# Side-chain replacements in a nanobody against a LytTr domain

The target was the LytTr DNA-binding region from Gemmatirosa kalamazoonensis: MYDPGTHFVMLHVEEIDWIEAAASYVRVHARDRVFVLRGTMSALEQRLDLRQFARIHRSTIVNVDRVREIRPERHGDYDIVLADGRTLRLGRAYRETLLGR

The starting binder was this nanobody: QVQLVESGGGSVQAGGSLRLSCAASGVISDIYLGGWFRQAPGKQREFVAAIRRRGGTTYYADSVKGRFTITRDNAKNTMYLQMDSLKPEDTAVYYCNALVRLSPGRFRIYWGQGTQVTVSS

Folding the sequences together gives this model.
């Protein structure tokens, strides 16, 4: 089946900026491209290099090497700013992973 | 346990220079992102500069670009902020932060205590 946005692509891990959940699929953001893959965030997290990727929200995994700023917000919240300026929210349930305790 | 300690703050006349240091102590494998923020009295804390582990890529707020330089020394787990051509509006408490990897899969964000920089006209 051919679709303009669907084709077989070799994707290097270093090209990935961040990944988000989309129901039963995940959207892999690599530079200006978005790839839709069947799977769960939990399954994908188990296959990713933990030295380079971190789960920051129930629906978000980030490439730590693409982060440019860890921005404190009100009430102890944080935003994660990527090299291209995209701002992602650090989920409250994931703050212990990044803030300790 | 990991601590970030800033040093190098002080008073200087406008046009002068200061070099801030942010040293990380404790058990750490790598610093993935180091950064500086500042807060002047009555104002919100604002971003100043950051340096990434990979490639040493640096980022600067527009207000300091061309005057401030962030660097890091991985062997000493220390990052530096060279501040040149200082202006009275650079007066603030400067805070460093870091995204640190403690072990595979364990990242932490740490903040320093702050160091005062005062620039007199």
């Amino acid at each position: 089946m051919y679709d303009p946005g669907t084709h077989f692509v070799m994707l290097h891990v270093e090209e990935i900026d961040w990944i988000e959940a989309a129901a039963s699929y995940v959207r892999v953001h690599a530079r200006d491209r978005v790839f839709v893959l069947r799977g769960t965030m939990s399954a994908l997290e188990q296959r990713l290099d933990l030295r380079q990727f971190a789960r920051i929200h129930r629906s978000t995994i980030v490439n730590v090497d693409r982060v440019r700023e860890i921005r404190p917000e009100r009430h102890g919240d944080y935003d994660i700013v990527l090299a291209d300026g995209r701002t992602l929210r650090l989920g409250r349930a994931y703050r212990e992973t990044l803030l300790g305790r | 346990q990991v601590q970030l300690v800033e040093s190098g703050g002080g008073s200087v006349q406008a046009g002068g220079s200061l070099r801030l240091s942010c040293a990380a102590s404790g058990v750490i494998s790598d610093i993935y992102l180091g950064g500086w923020f500042r807060q002047a009295p009555g104002k919100q804390r604002e971003f100043v500069a950051a340096i990434r582990r990979r490639g040493g890529t640096t980022y600067y707020a527009d207000s300091v670009k061309g005057r401030f330089t962030i660097t890091r020394d991985n062997a000493k787990n220390t990052m530096y902020l060279q501040m040149d051509s200082l202006k009275p509006e650079d007066t603030a408490v400067y805070y460093c932060n870091a995204l640190v990897r403690l072990s595979p899969g364990r990242f932490r964000i740490y903040w320093g205590q702050g160091t005062q920089v005062t620039v007199s006209s």

Positions are numbered sequentially along each chain, without an antibody numbering scheme. All structures and binding changes here were computed, and none was measured.

The site combined nonpolar target residues, including V64, I70, L98 and L99, with charged ones such as R51, D65 and R68. All three binder CDR loops and part of the framework touched it. Each mutant was compared with the parent sequence, the best design up to that point.

## Y to Q at position 59

With Y to Q in CDR2, the binder was predicted to rank below the parent sequence. The tyrosine had rested against target R68 and A83. The mutant could not be placed reliably, but glutamine may have been a poor substitute for a flat ring beside arginine.

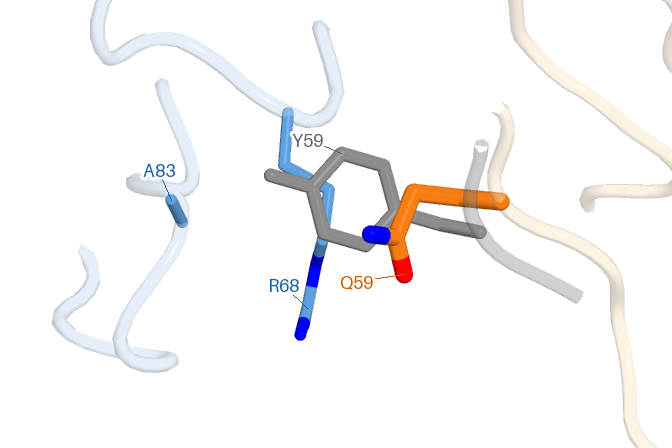
Y to Q at binder position 59 near target R68 and A83, with the old side chain gray, the new one orange and target residues blue. Throughout, dashed lines are the polar contacts of just the one model drawn; the discussion ignores those that don't recur across predictions.

## N to F at position 97

The N to F mutant was predicted to bind worse. This CDR3 asparagine had only grazed target I70. No dependable complex emerged to explain the loss, though a bulky ring may not have fitted.

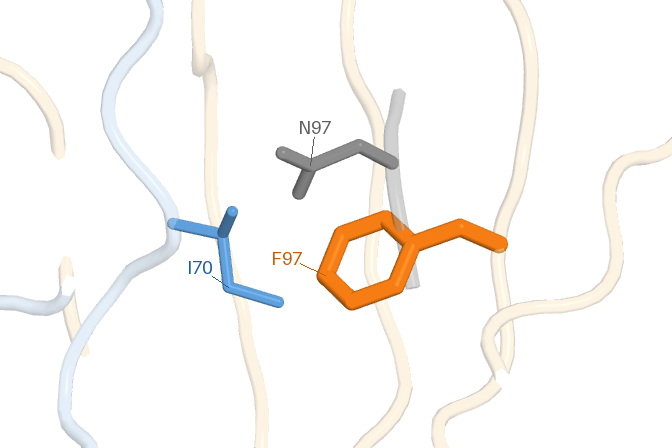
N to F at binder position 97, beside target I70.

## Y to D at position 32, R to E at 101, G to S at 105

Owing to these replacements, the complex was predicted to weaken greatly. Binder Y32 and G105 had hydrogen-bonded to the backbones of target R51 and L50, respectively, while binder R101 leaned on R51. The new arrangement was uncertain, and no single replacement could be blamed.

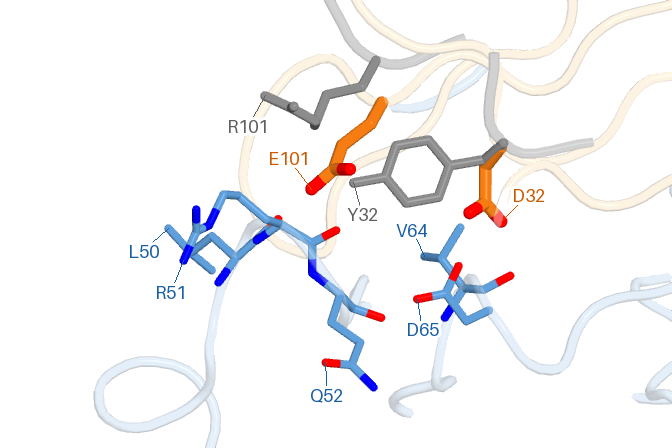
Y to D at 32 and R to E at 101, overlaid on the earlier pose near target R51, V64 and D65.

## Y to D at position 59

With Y to D, the binder fell below the parent sequence in the computed ranking. Aspartate could in principle pair with target R68, but no trustworthy pose appeared. Opposite charge apparently could not replace the ring's broad contact.

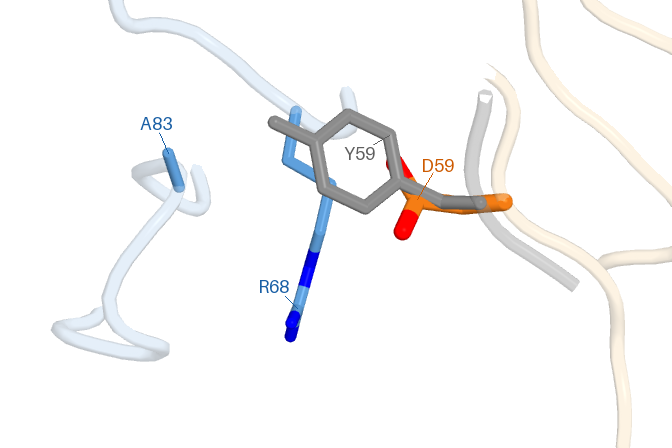
Y to D at binder position 59, with target R68 and A83.

## Y to I at position 59

The Y to I mutant was expected to bind far worse, and its position on the target was unresolved. Isoleucine is hydrophobic but branched, suggesting that target R68 and A83 needed more than a greasy neighbor.

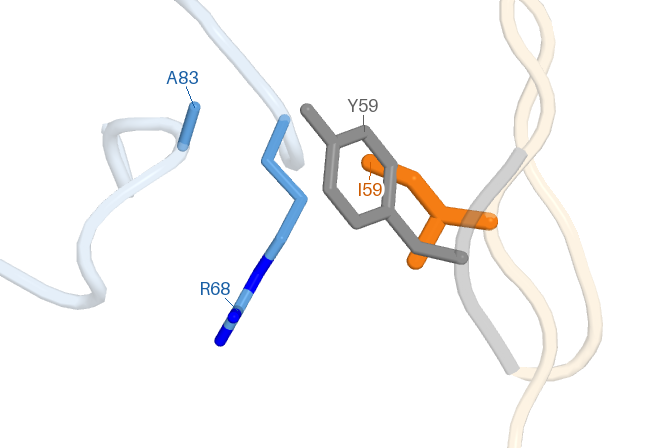
Y to I at binder position 59, with target R68 and A83.

## Y to F at position 32, L to M at 99, R to K at 108

These replacements together weakened the predicted complex. Binder Y32 lost its hydroxyl, the likely partner of target R51's backbone. Binder L99 had touched target V64 and I70, and R108 had touched target L99 and G100. Without a reliable pose, the effects of these conservative changes could not be separated.

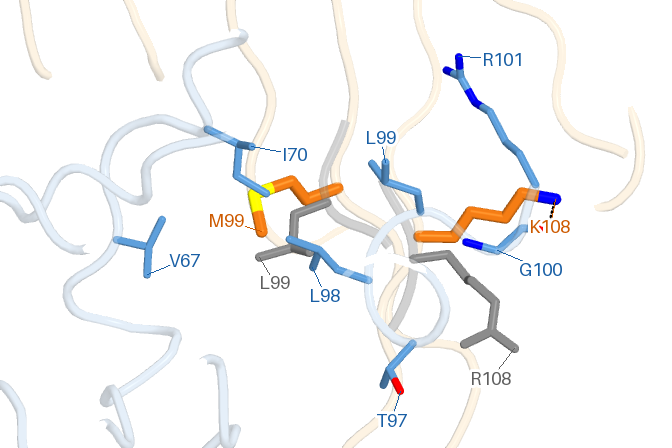
R to K at 108 and L to M at 99, near target I70, L99 and G100.

## G to S at position 105

With G to S in CDR3, the binder was predicted to rank alongside the parent sequence. Serine rested against target L50 instead of making glycine's backbone hydrogen bond, while binder P104 gained a backbone bond to target R51. The trade seemed even, and glycine stayed.

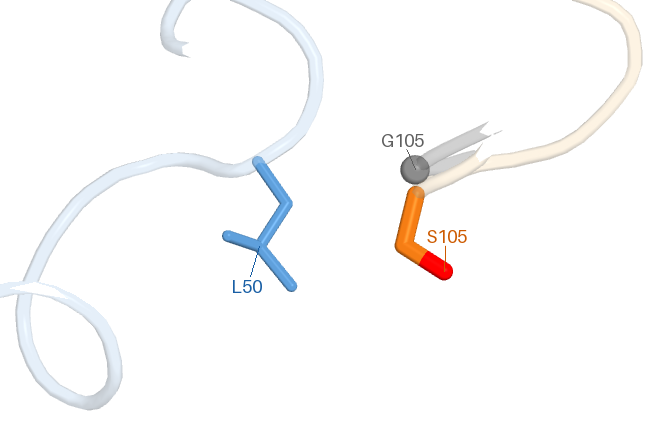
G to S at binder position 105, beside target L50.

## Y to R at position 32, L to W at 33, A to F at 50

This triple mutant was predicted to bind far worse. Binder L33 had lain along target V67 through I70, and A50 had just brushed R68. Two large rings might have crowded that strand, but no credible pose was available to confirm it.

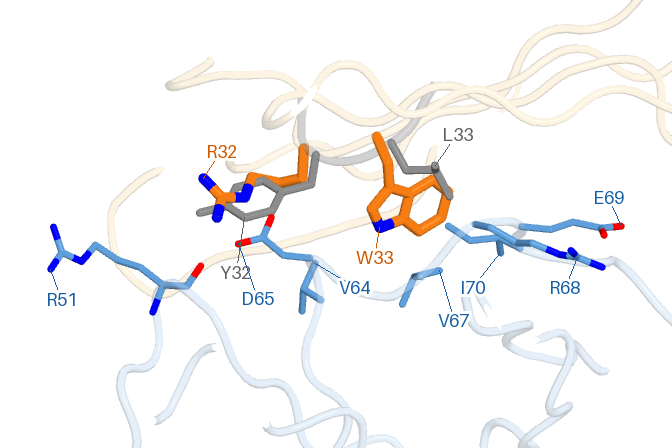
L to W at 33 and Y to R at 32, overlaid on the earlier pose near target R51, D65 and V67 through I70.

## Y to R at position 32

Owing to Y to R alone, the modelled complex strengthened, and this mutant became the parent sequence. The CDR1 arginine kept contact with target V64 and formed a salt bridge with D65, which binder R53 gave up. Binder R101 took over tyrosine's hydrogen bond to the target R51 backbone.

A long, positive hydrogen-bond donor seemed to suit this spot. The previous mutant's loss therefore probably involved position 33, position 50 or both.

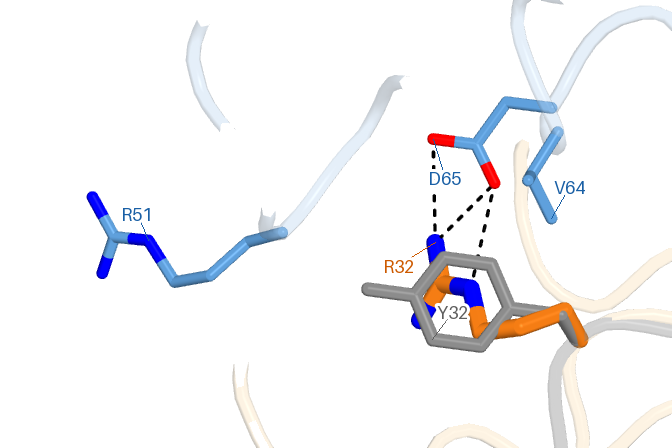
Y to R at binder position 32, with target R51, V64 and D65.

## R to Y at position 101

With R to Y in CDR3, the binder was predicted to outrank the parent sequence, and the replacement was kept. Tyrosine still lay against target R51, plausibly offering a ring in place of a repelling positive charge. The hydrogen bond to R51's backbone passed to binder R32, which lost its D65 salt bridge, so the gain did not require that bridge.

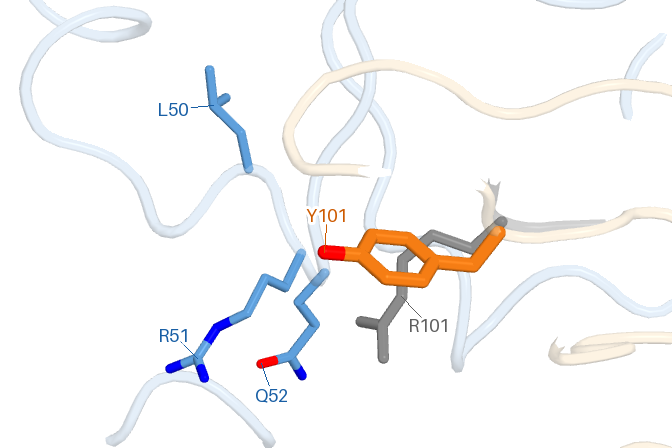
R to Y at binder position 101, with target L50, R51 and Q52.

## F to W at position 107

The F to W mutant was expected to bind about as well as the parent sequence. The larger CDR3 ring kept target A54 and V64 and also reached R51 and Q52, while binder R108 gained a hydrogen bond to target T97's backbone. The extra contacts brought no clear predicted benefit, so phenylalanine remained.

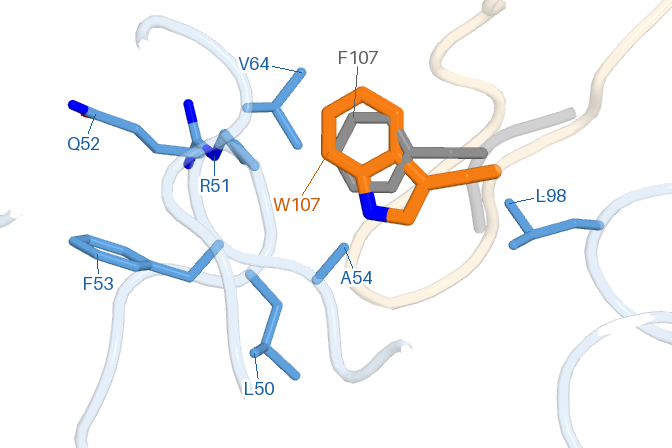
F to W at binder position 107, near target R51, Q52, A54 and V64.

## F to Q at position 107

Owing to F to Q, the predicted complex weakened sharply. Glutamine left target A54 and V64 and hydrogen-bonded to the L50 backbone, while binder P104 and G105 lost their hold on L50. An aromatic ring on that nonpolar patch apparently anchored the loop.

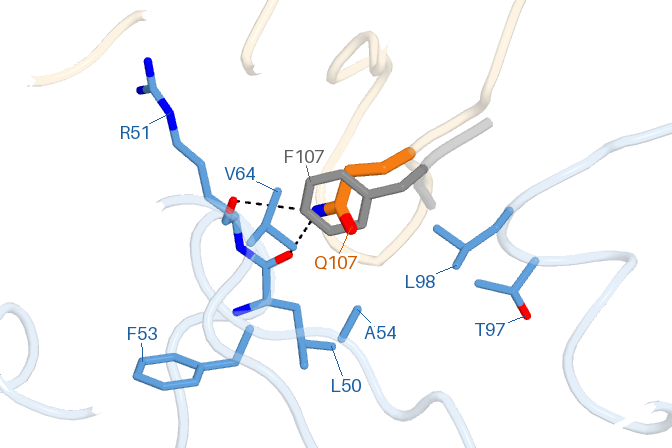
F to Q at binder position 107, near target L50, A54 and V64.

## L to V at position 33

With L to V in CDR1, the binder stood level with the parent sequence in the computed ranking. Valine kept target V67 and R68 and exchanged E69 for I70, while binder N97 gained a hydrogen bond to I70's backbone. Either aliphatic residue seemed acceptable, and leucine was retained.

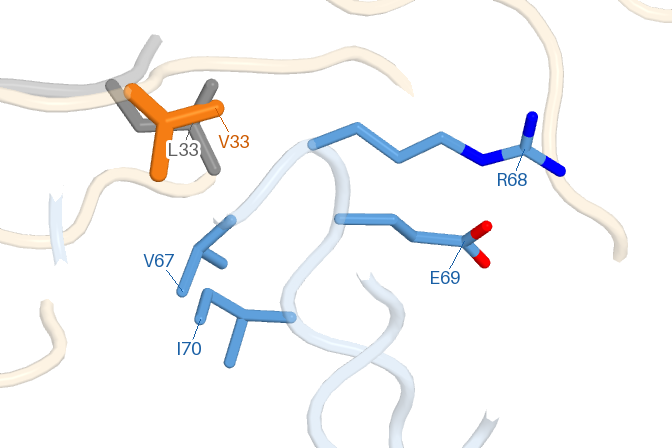
L to V at binder position 33, along target V67 through I70.

## Y to L at position 59

The Y to L mutant was predicted to bind much worse. Leucine still touched target R68, but binder R52 lost its contact and backbone hydrogen bond with target D65. As with the other replacements here, the missing ring was a plausible cause, perhaps because it steadied CDR2.

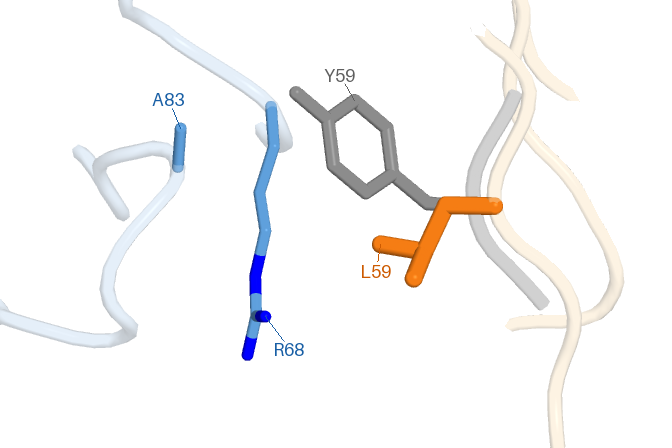
Y to L at binder position 59, with target R68 and A83.

## R to Q at position 32

Owing to R to Q, the modelled complex weakened. Glutamine stayed against target V64 but lost the hydrogen bond to R51's backbone, perhaps for lack of reach. Binder P104 and W111 also slipped off target L50 and Y78, respectively.

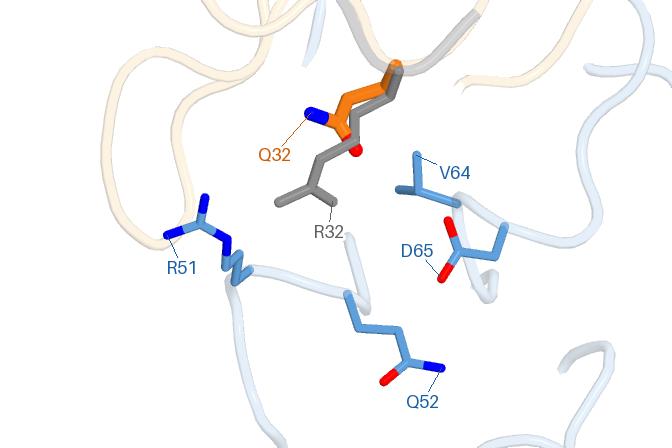
R to Q at binder position 32, near target R51, V64 and D65.

## A to P at position 50, Y to F at 101, I to L at 109

With these replacements, the binder was predicted to rank above the parent sequence, and all three were kept. Binder P50 pressed against target R68, which alanine had hardly reached, and F101 held target R51 without a hydroxyl. Binder L109 kept target I70, Y78 and L99, but its backbone hydrogen bond moved from target L98 to L99.

Binder F107 gained a backbone bond to target T97 and contact with L98, while R32 left target V64 and F37 left P72. No replacement could be credited individually.

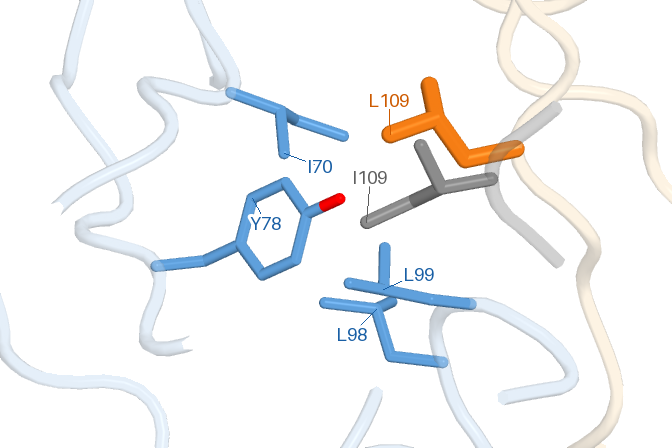
I to L at binder position 109, with target I70, Y78, L98 and L99.

## What this target wants from a binder

The best design carried R32, P50, F101 and L109, and was predicted to bind far better than the start: QVQLVESGGGSVQAGGSLRLSCAASGVISDIRLGGWFRQAPGKQREFVAPIRRRGGTTYYADSVKGRFTITRDNAKNTMYLQMDSLKPEDTAVYYCNALVFLSPGRFRLYWGQGTQVTVSS

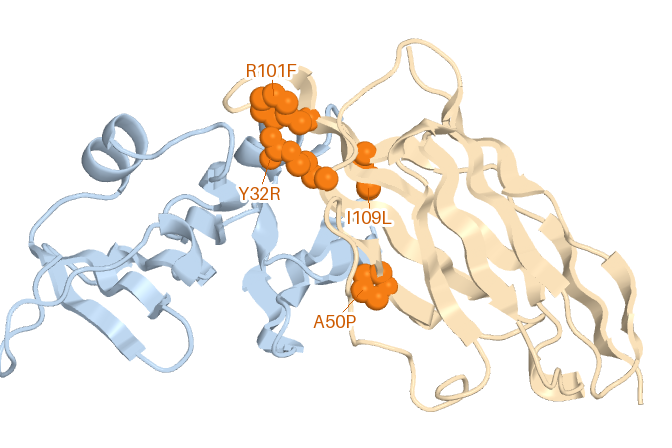
The final complex, with the target pale blue, the binder pale orange and side chains differing from the start as orange spheres.

The predictions favored aromatic rings at three binder positions: tyrosine at 59 against target R68, tyrosine or phenylalanine at 101 against R51, and phenylalanine or tryptophan at 107 near V64. They also favored arginine at 32, able to reach the target R51 backbone, and accepted leucine or valine at 33.

In the final model, binder L99 and L109 covered target I70, and framework W111 met P72. Binder R52, G105, F107 and L109 hydrogen-bonded to the target backbone. Proline at 50 and leucine at 109 were supported only as part of a combination.

The predictions argued against removing the ring at binder position 59, placing glutamine at 32 or 107, or putting phenylalanine at 97. Adding bulky rings at 33 and 50 together also looked risky.